Q: How can an antibody grip a surface where lysines and arginines sit beside glutamates and aromatic rings? The site is on the HTH TFE/IIEalpha-type domain of transcription factor E from Methanocaldococcus jannaschii.

The target sequence is: NDPLVQEVLFNIFEGDEKGFEVIDVLLEKGETTEEEIAKELGVKLNVVRKLLYKLYDARLVDYKRWKDEDTNWYSYTWLPTLEKLP

The starting antibody Fv is: VH: QVQLQQSGPRLVRPSQTLSLTCAISGDSISSGNVSWSWIRQSPSRGLEWLGRTYPYFKGLNDYAVSVKSRITVNPDTSRNQFTLQLNSVTPEDTALYYCARAVQPDPPSFDFFDYWGQGTLVTVSS VL: QSALTQPASVSGSPGQSITISCTGTSSNIGDFNFVSWYQQHPDKAPKVLLYEVSKRPSGVSSRFSGSKSGNTASLTISGLQAEDQADYHCSSDDDDDAGVFGGGTKLTVL

Predicted starting complex, target first:
């Protein structure tokens, strides 16, 4: 999409296209769980979690949480923030 | 209080299938934000994660490379339990087997195992 | 052949502090805060002490603390007590598996 965002992603991931693919999934599907992202990309959950960690640290994604009333555990969904580069 | 209670045979012959069951109390196997794993321990390899199941996302069962051709982890939501099946065992599969719950922290990052079963020593021998 | 290296053993006297190291790479420790620590007494299942390098689950004593510097994570036990005598395992992420464990460290309290 945006060439400036693509340049930032290239720097963060050193050319690894998986980070680009995570962003593409979020832009196409919107708010999505890490498990759904793993399924879409055909990669293990661990890989998605590392990608999201770096994207979150770069302020390119954020997450929402909601409480499951039956278990008292939080569930998480991810979304692009579009918070721009400085 | 969450408890994981393991059951299954302790002696298995080579080439047979090792089957273990982990029954859950104090929590639901279908709880969000958790997954359920089998981990084994031997003197030569230490603790070794084997596989996990995500009841919400059945297509996402995840298995260690070393055993992925022989392993199945199945949830049984109606009985609030999950099972390990490890096919074609050899004496190298002799180990103390644990089931464990894995929880994702907040903010989301890597899971940690907050509750473990009591362990089942399985010997694979002729 | 663990991707995470721990000393085989450490020892200390009651009341002292000891530190157990867990060394990996930038991909499993250095770049990420995914380290967990587990305590295992003889004939017992492991019990989580720390996650995310330094966070304690509810019910874990504040005598257990964690830190990370470069590719090495550390578990520190202060005010050492006899019941701290146990095996200690670190774990972190492995891209191929859901996680890897260090070889374990036997702590002896003298």
């Amino acid at each position: 999409n945006d060439p400036l965002v693509q340049e930032v992603l290239f720097n963060i991931f050193e050319g690894d296209e998986k980070g680009f693919e995570v962003i593409d999934v979020l832009l196409e599907k919107g708010e999505t769980t890490e498990e759904e992202i793993a399924k879409e990309l055909g990669v293990k959950l661990n890989v998605v979690r590392k990608l999201l960690y770096k994207l979150y640290d770069a302020r390119l994604v954020d997450y929402k949480r909601w409480k499951d009333e039956d278990t008292n555990w939080y569930s998480y969904t991810w979304l692009p923030t579009l918070e721009k580069l400085p | 209080q969450v408890q994981l209670q393991q059951s299954g045979p302790r002696l298995v012959r080579p080439s047979q299938t090792l089957s273990l069951t982990c029954a859950i109390s104090g929590d639901s196997i279908s709880s969000g934000n958790v997954s359920w794993s089998w981990i084994r321990q031997s003197p030569s390899r230490g603790l070794e994660w084997l596989g996990r199941t995500y009841p919400y996302f059945k297509g996402l069962n995840d298995y260690a490379v070393s055993v992925k051709s022989r392993i199945t982890v199945n949830p049984d939501t109606s009985r609030n339990q999950f099972t390990l099946q490890l096919n074609s065992v050899t004496p190298e599969d002799t180990a103390l087997y644990y089931c464990a719950r894995a929880v994702q922290p907040d903010p989301p990052s890597f899971d940690f195992f907050d509750y473990w079963g009591q362990g089942t020593l399985v010997t694979v021998s002729s | 052949q663990s991707a995470l290296t721990q000393p085989a053993s450490v020892s200390g006297s009651p009341g002292q502090s000891i530190t157990i190291s867990c060394t990996g790479t930038s991909s499993n420790i250095g770049d990420f805060n995914f380290v967990s620590w587990y305590q295992q007494h003889p004939d017992k299942a492991p019990k989580v002490l720390l996650y995310e390098v330094s966070k304690r689950p509810s019910g874990v004593s504040s005598r257990f603390s964690g830190s990370k510097s470069g590719n090495t994570a550390s578990l520190t036990i202060s005010g050492l007590q006899a019941e701290d005598q146990a095996d200690y395992h670190c774990s972190s992420d492995d891209d191929d598996d859901a996680g890897v464990f260090g070889g374990g460290t036997k702590l002896t309290v003298l």

A: It has to accommodate both kinds of charge while covering the rings. All structures and binding changes here come from computational prediction, with no laboratory measurement. H: and L: mark the antibody's heavy and light chains, and unprefixed residues belong to the target. Numbering is sequential along each chain, without an antibody scheme.

Q: What does L:p.Phe34Trp do in CDR-L1?

A: It is predicted to be neutral. The larger ring keeps phenylalanine's contact with Tyr53 and reaches Lys50, while H:Asp106 loses its salt bridge to Arg65. The starting design stays.

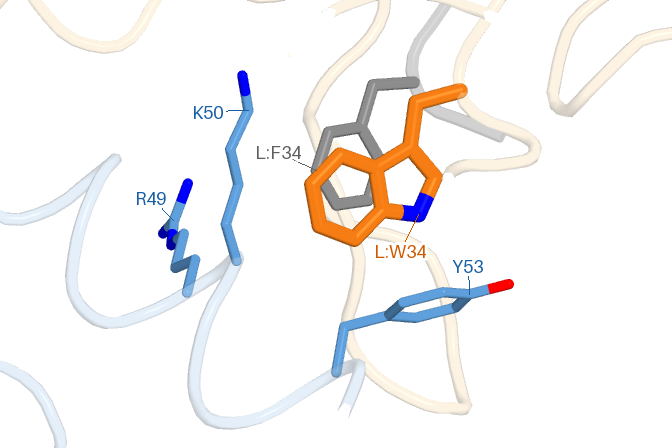
L:p.Phe34Trp is shown with the old side chain gray, the new one orange, and target residues Arg49, Lys50 and Tyr53 blue. Each close-up shows one of several predicted models, with close polar atoms joined by dashes; the text follows the consensus of the predictions, so the two can differ.

Q: And L:p.Asp95Leu, in CDR-L3?

A: The modelled interaction is about as strong, so the mutation is left out. Aspartate forms a salt bridge with Lys50, which leucine only grazes. That bridge seems dispensable, perhaps because L:Asp93 also pairs with Lys50.

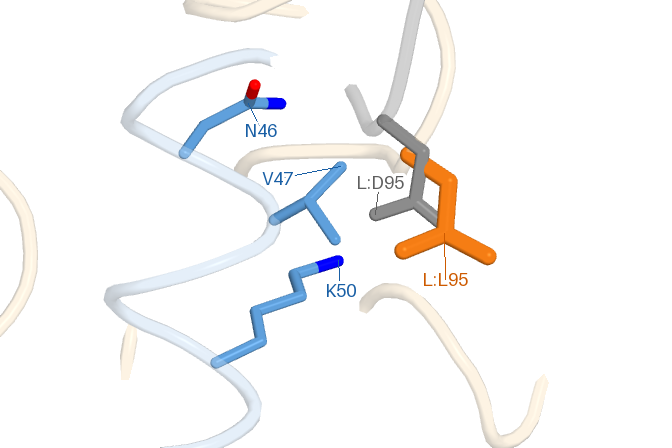
L:p.Asp95Leu appears beside target Asn46, Val47 and Lys50.

Q: What about L:p.Ser27Tyr in CDR-L1?

A: The predicted effect is neutral, and serine stays. Both residues make a backbone hydrogen bond with Lys50, a contact that need not depend on the side chain.

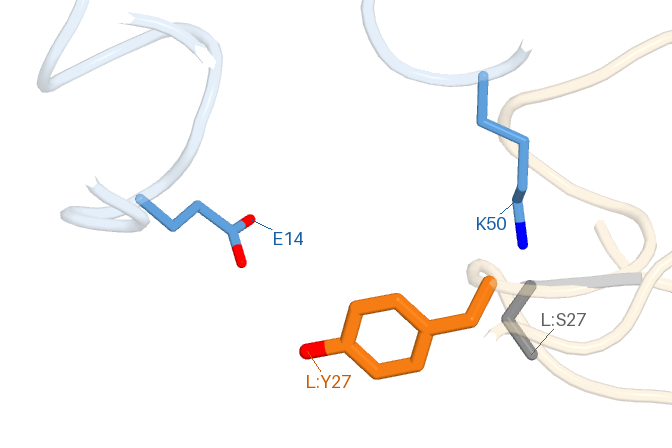
L:p.Ser27Tyr is drawn with target Glu14 and Lys50.

Q: How does H:p.Tyr54Val fare in CDR-H2?

A: It roughly matches the starting design in silico and is set aside. Tyrosine rests against Leu45, whereas valine finds no lasting partner. The antibody shifts and H:Tyr56 meets Trp73 and Tyr74, which may compensate.

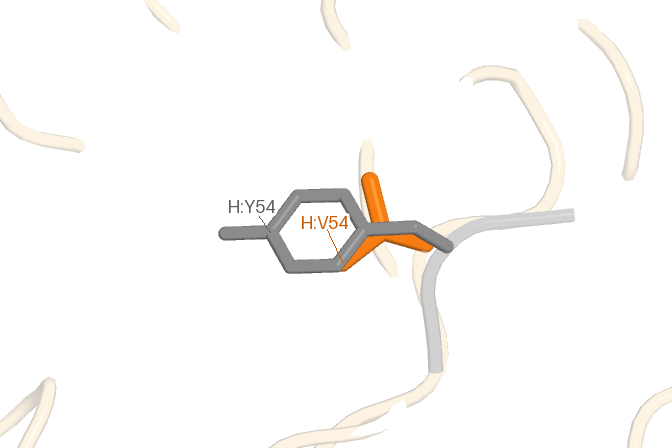
H:p.Tyr54Val is shown with the old binder overlaid on the new pose and no target residue near enough to draw.

Q: What happens with L:p.Phe32Arg in CDR-L1?

A: Predicted binding hardly changes, and phenylalanine stays. Its ring lies against Lys50, Tyr53 and Lys54, while arginine touches only the like-charged Lys50. New heavy-chain contacts with Trp73 may offset this.

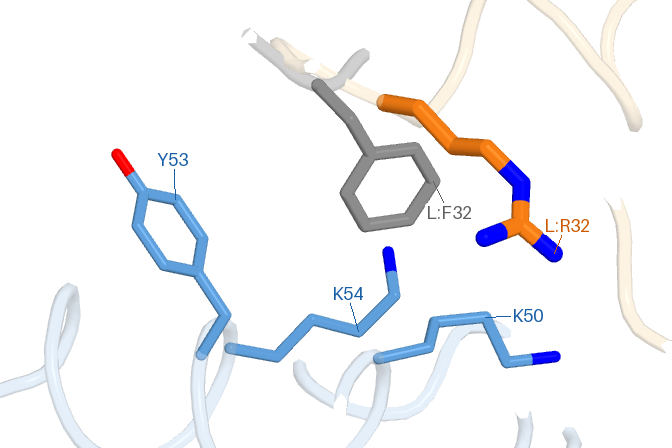
L:p.Phe32Arg appears with target Lys50, Tyr53 and Lys54.

Q: And H:p.Phe110Tyr, in CDR-H3?

A: It is predicted to be neutral and is not kept. Tyrosine preserves the contact with Asn46 and adds Arg49, so touching more of the target is no guarantee of improvement.

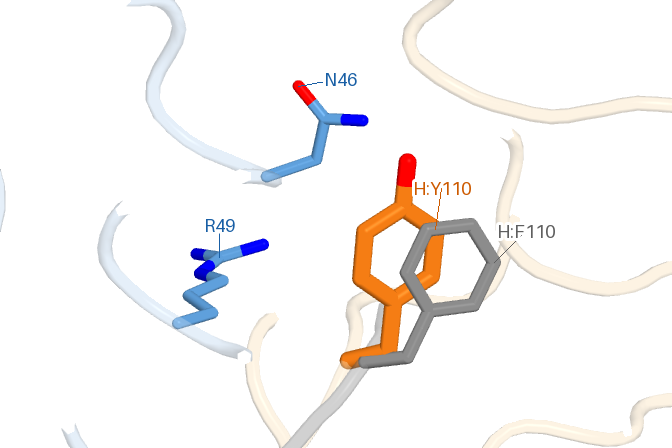
H:p.Phe110Tyr is shown near target Asn46 and Arg49.

Q: What does L:p.Phe34Pro do?

A: The modelled interaction holds about level, leaving the starting design in place. Proline gives up the ring's contact with Tyr53, while the heavy chain gains contacts with Trp73. Together with the tryptophan mutant, this suggests a tolerant position.

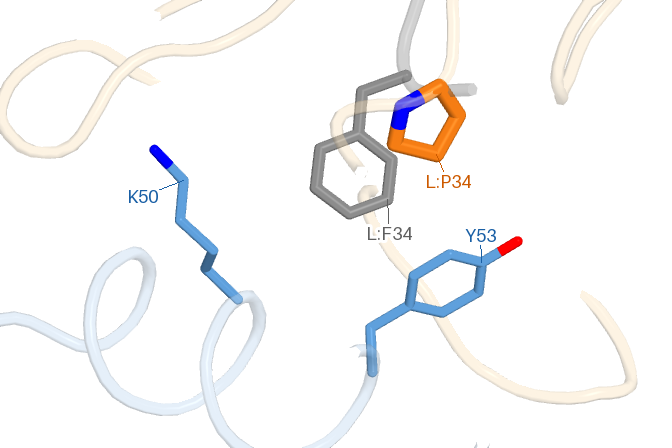
L:p.Phe34Pro is drawn beside target Lys50 and Tyr53.

Q: What about H:p.Phe57Tyr in CDR-H2?

A: The predicted effect is positive, making this the best design so far. Phenylalanine lies against Glu35 and Glu36, and tyrosine against Thr33 and Glu35; H:Ser31 also gains contact with Trp73. A hydroxyl may suit this polar patch, though no hydrogen bond from it is evident.

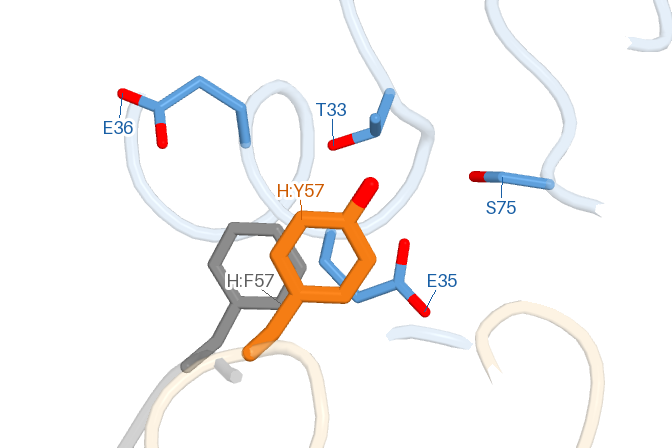
H:p.Phe57Tyr appears with target Thr33, Glu35, Glu36 and Ser75.

Q: On that background, how does H:p.Gln104Arg + H:p.Phe110Leu + H:p.Asp111Glu fare?

A: This CDR-H3 mutant outperforms the best design so far in silico, and all three mutations carry forward. H:Arg104 replaces glutamine's hydrogen bond to Glu34 with a salt bridge, although it lies near the positive Arg49. H:Leu110 nestles against Asn46, Arg49 and Lys50, where phenylalanine has no stable contact in this background. H:Glu111 keeps aspartate's salt bridge to Arg49. Charge pairing and fit may both help, but this comparison cannot divide the credit.

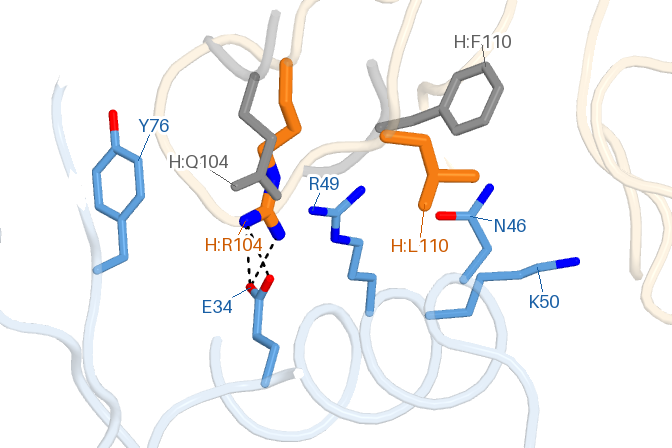
H:p.Gln104Arg + H:p.Phe110Leu is shown with target Glu34, Asn46, Arg49, Lys50 and Tyr76.

Q: What does the reversion H:p.Glu111Asp do alone?

A: The modelled interaction gets much weaker, so glutamate stays. Aspartate, one methylene shorter, only brushes Arg49 and loses the salt bridge; contacts with Leu45 and Glu35 disappear elsewhere. Since aspartate does reach Arg49 in the starting design, the extra length seems to matter specifically in the altered loop.

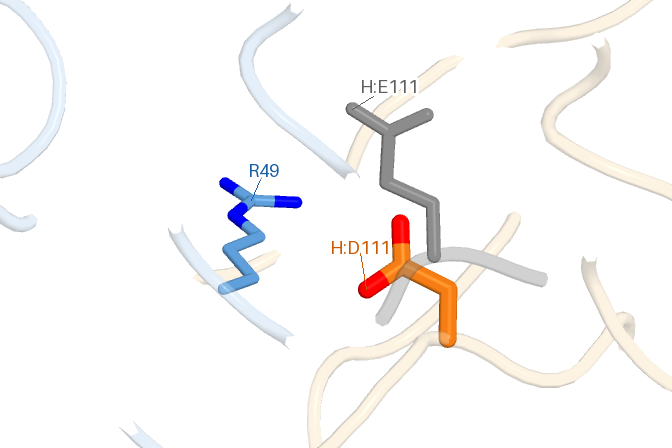
H:p.Glu111Asp is drawn with target Arg49.

Q: And H:p.Arg104Glu + H:p.Pro107Met + L:p.Ser27Val?

A: The predicted effect is strongly negative, and none is kept. H:Glu104 pairs with Arg49 but faces Glu34 with a like charge. H:Met107 still touches Tyr63, Tyr76 and Trp78, yet lacks proline's backbone hydrogen bond to Tyr63. L:Val27 retains the backbone bond with Lys50. Elsewhere, salt bridges from H:Asp106 to Arg65 and L:Asp93 to Lys50 vanish. Repulsion at Glu34 plausibly contributes, but no mutation is isolated.

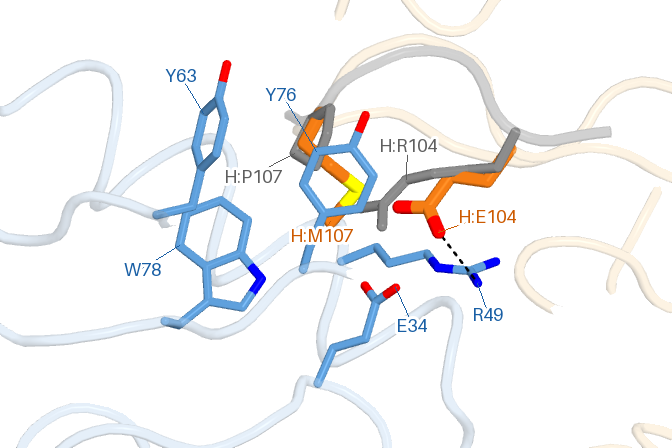
H:p.Arg104Glu + H:p.Pro107Met appears with target Glu34, Arg49, Tyr63, Tyr76 and Trp78.

Q: What happens with H:p.Val103Trp in CDR-H3?

A: It is predicted to be slightly beneficial and joins the best design so far. Neither valine nor tryptophan holds a consistent target contact here, so the contacts do not explain the gain.

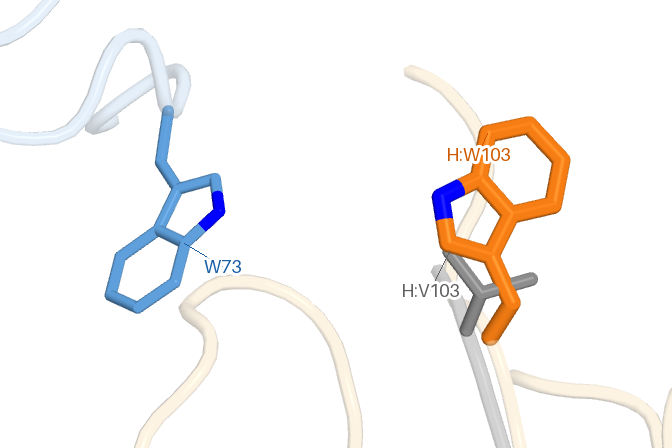
H:p.Val103Trp is shown with target Trp73.

Q: How about H:p.Pro108Phe, in the same loop?

A: It underperforms in silico, and proline stays. Phenylalanine keeps proline's contacts with Tyr53 and Tyr56 and adds Tyr63 and Trp78. However, H:Asn33 loses its hydrogen bond to the Tyr74 backbone, and contacts with Trp73 and Lys44 go too. Accommodating the bulky ring may unsettle other parts of the interface.

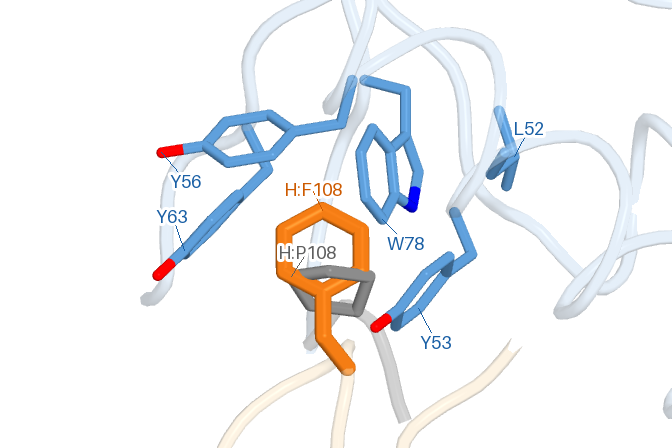
H:p.Pro108Phe is drawn among target Leu52, Tyr53, Tyr56, Tyr63 and Trp78.

Q: What does H:p.Pro107Ile do?

A: It is predicted to be deleterious and is dropped. Isoleucine meets the same aromatic residues as proline but loses the backbone hydrogen bond to Tyr63. Neighbouring H:Asp106 lets go of Arg65 and Tyr76, and H:Asn33 loses its bond to Tyr74. The loop may accommodate this larger side chain poorly.

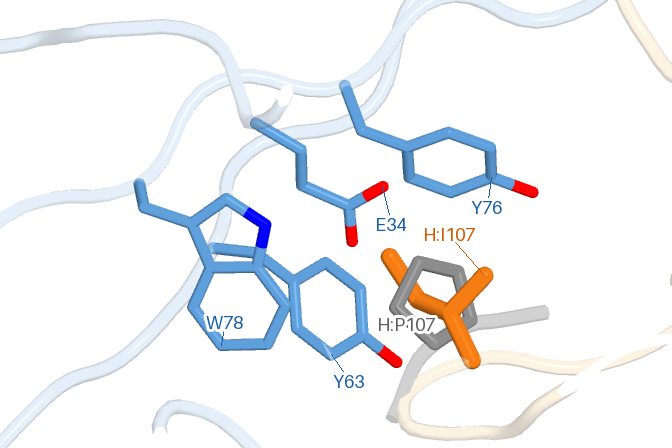
H:p.Pro107Ile appears with target Glu34, Tyr63, Tyr76 and Trp78.

Q: And L:p.Asp95Phe?

A: The predicted effect is neutral, so aspartate stays. Phenylalanine keeps the Val47 contact and exchanges the Lys50 salt bridge for packing against Lys50 and Leu51. As with leucine, the charge here seems optional.

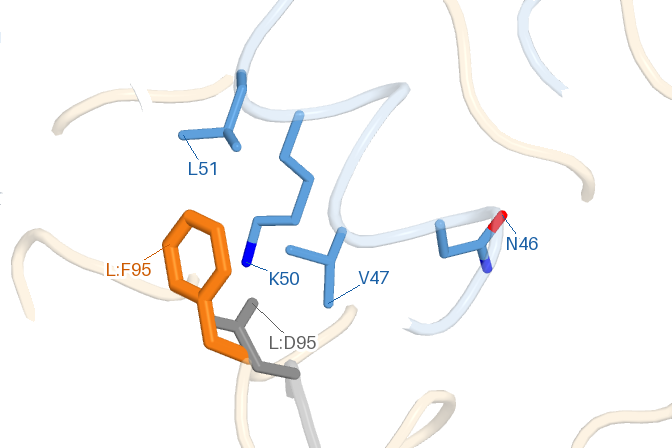
L:p.Asp95Phe is shown beside target Asn46, Val47, Lys50 and Leu51.

Q: How does H:p.Pro107Val compare?

A: It performs about equally in silico and is not adopted. Valine touches Tyr63 and Tyr76, while H:Pro108 takes over Trp78. The backbone bond to Tyr63 and the H:Asp106 links disappear just as with isoleucine, so those losses alone cannot explain that mutant's decline. Valine's smaller size, or the surviving bond from H:Asn33 to Tyr74, may make the difference.

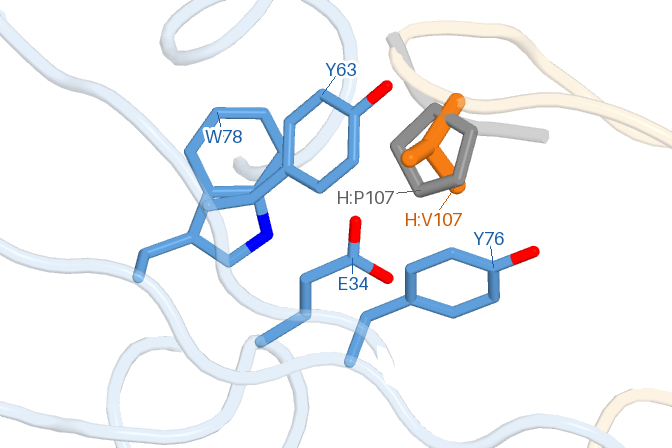
H:p.Pro107Val is drawn with target Glu34, Tyr63, Tyr76 and Trp78.

Q: What about H:p.Ser109Glu in CDR-H3?

A: The modelled interaction gets weaker, and serine stays. Serine only skims Arg49, and glutamate grazes Tyr53 without finding a positive partner. H:Asp106 also loses its links to Arg65 and Tyr76. An unpaired charge may be costly here, but the contacts leave the cause uncertain.

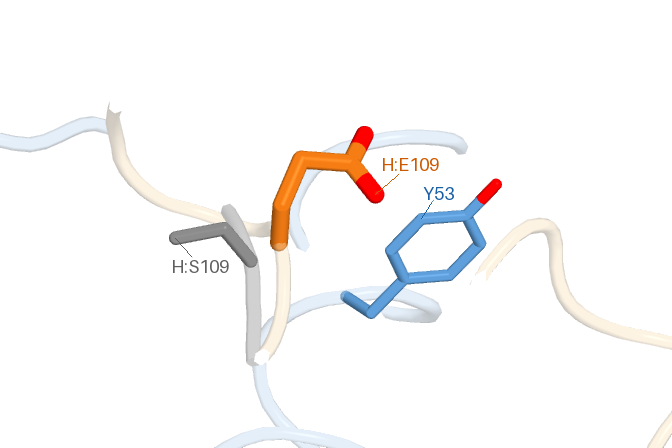
H:p.Ser109Glu appears near target Tyr53.

Q: What happens with H:p.Tyr57Asn + H:p.Arg104Asn + L:p.Ala98Ser?

A: The predicted effect is probably negative, and the mutant is set aside. H:Asn57 still touches Glu35, while H:Asn104 stays against Arg49 but loses the Glu34 salt bridge. In CDR-L3, L:Ser98 lacks alanine's faint contact with Asn46. Lys50 also loses its contact with H:Leu110 and its bridge to L:Asp95. Lost charge pairing may matter, though no single mutation can be blamed.

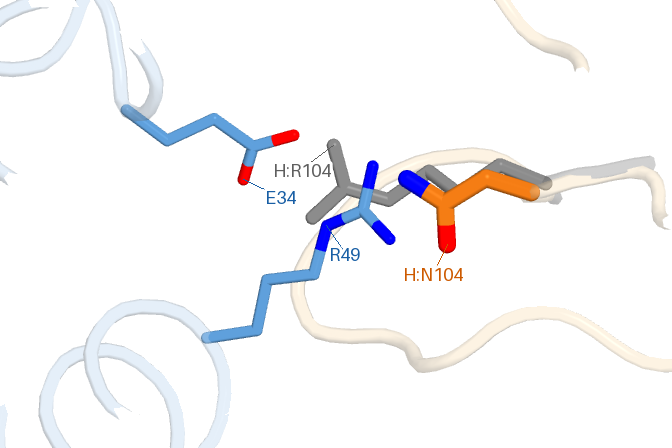
H:p.Arg104Asn is shown with target Glu34 and Arg49.

Q: Which design comes out best overall?

A: It carries H:p.Phe57Tyr + H:p.Val103Trp + H:p.Gln104Arg + H:p.Phe110Leu + H:p.Asp111Glu, with the light chain unchanged. It far outperforms the starting design in silico, and its interface is predicted with moderate confidence.

Its sequence is: VH: QVQLQQSGPRLVRPSQTLSLTCAISGDSISSGNVSWSWIRQSPSRGLEWLGRTYPYYKGLNDYAVSVKSRITVNPDTSRNQFTLQLNSVTPEDTALYYCARAWRPDPPSLEFFDYWGQGTLVTVSS VL: QSALTQPASVSGSPGQSITISCTGTSSNIGDFNFVSWYQQHPDKAPKVLLYEVSKRPSGVSSRFSGSKSGNTASLTISGLQAEDQADYHCSSDDDDDAGVFGGGTKLTVL

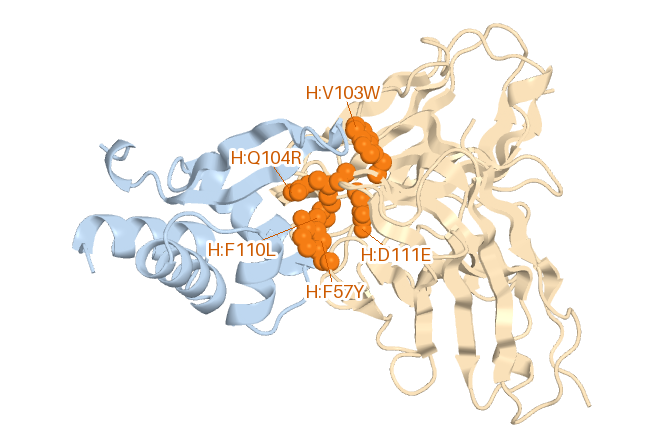
The whole final complex shows the target in pale blue and the binder in pale orange, with side chains that differ from the start as orange spheres.

Q: What does this target want from a binder?

A: The predictions favor a CDR-H3 that combines matched charges with compact packing. H:Arg104 pairs with Glu34, H:Asp106 pairs with Arg65, and H:Leu110 lies across Asn46, Arg49 and Lys50, although the arginine and leucine are supported only as part of a group. In that loop, H:Glu111 is strongly preferred to aspartate, even though its Arg49 bridge is not among the final model's steady contacts. H:Pro107 and H:Pro108 cover the aromatic patch, with valine tolerated at the former. H:Tyr57 is favored beside Glu35, and H:Trp103 adds a small, unexplained gain.

The light chain meets Lys50, Tyr53 and Lys54 with aspartates and aromatic rings, yet single mutations at L:Ser27, L:Phe32, L:Phe34 and L:Asp95 make little predicted difference. The predictions argue against shortening H:Glu111, placing bulky residues at H:Pro107 or H:Pro108, and putting glutamate at H:Ser109. More tentatively, they disfavor removing the positive charge that faces Glu34.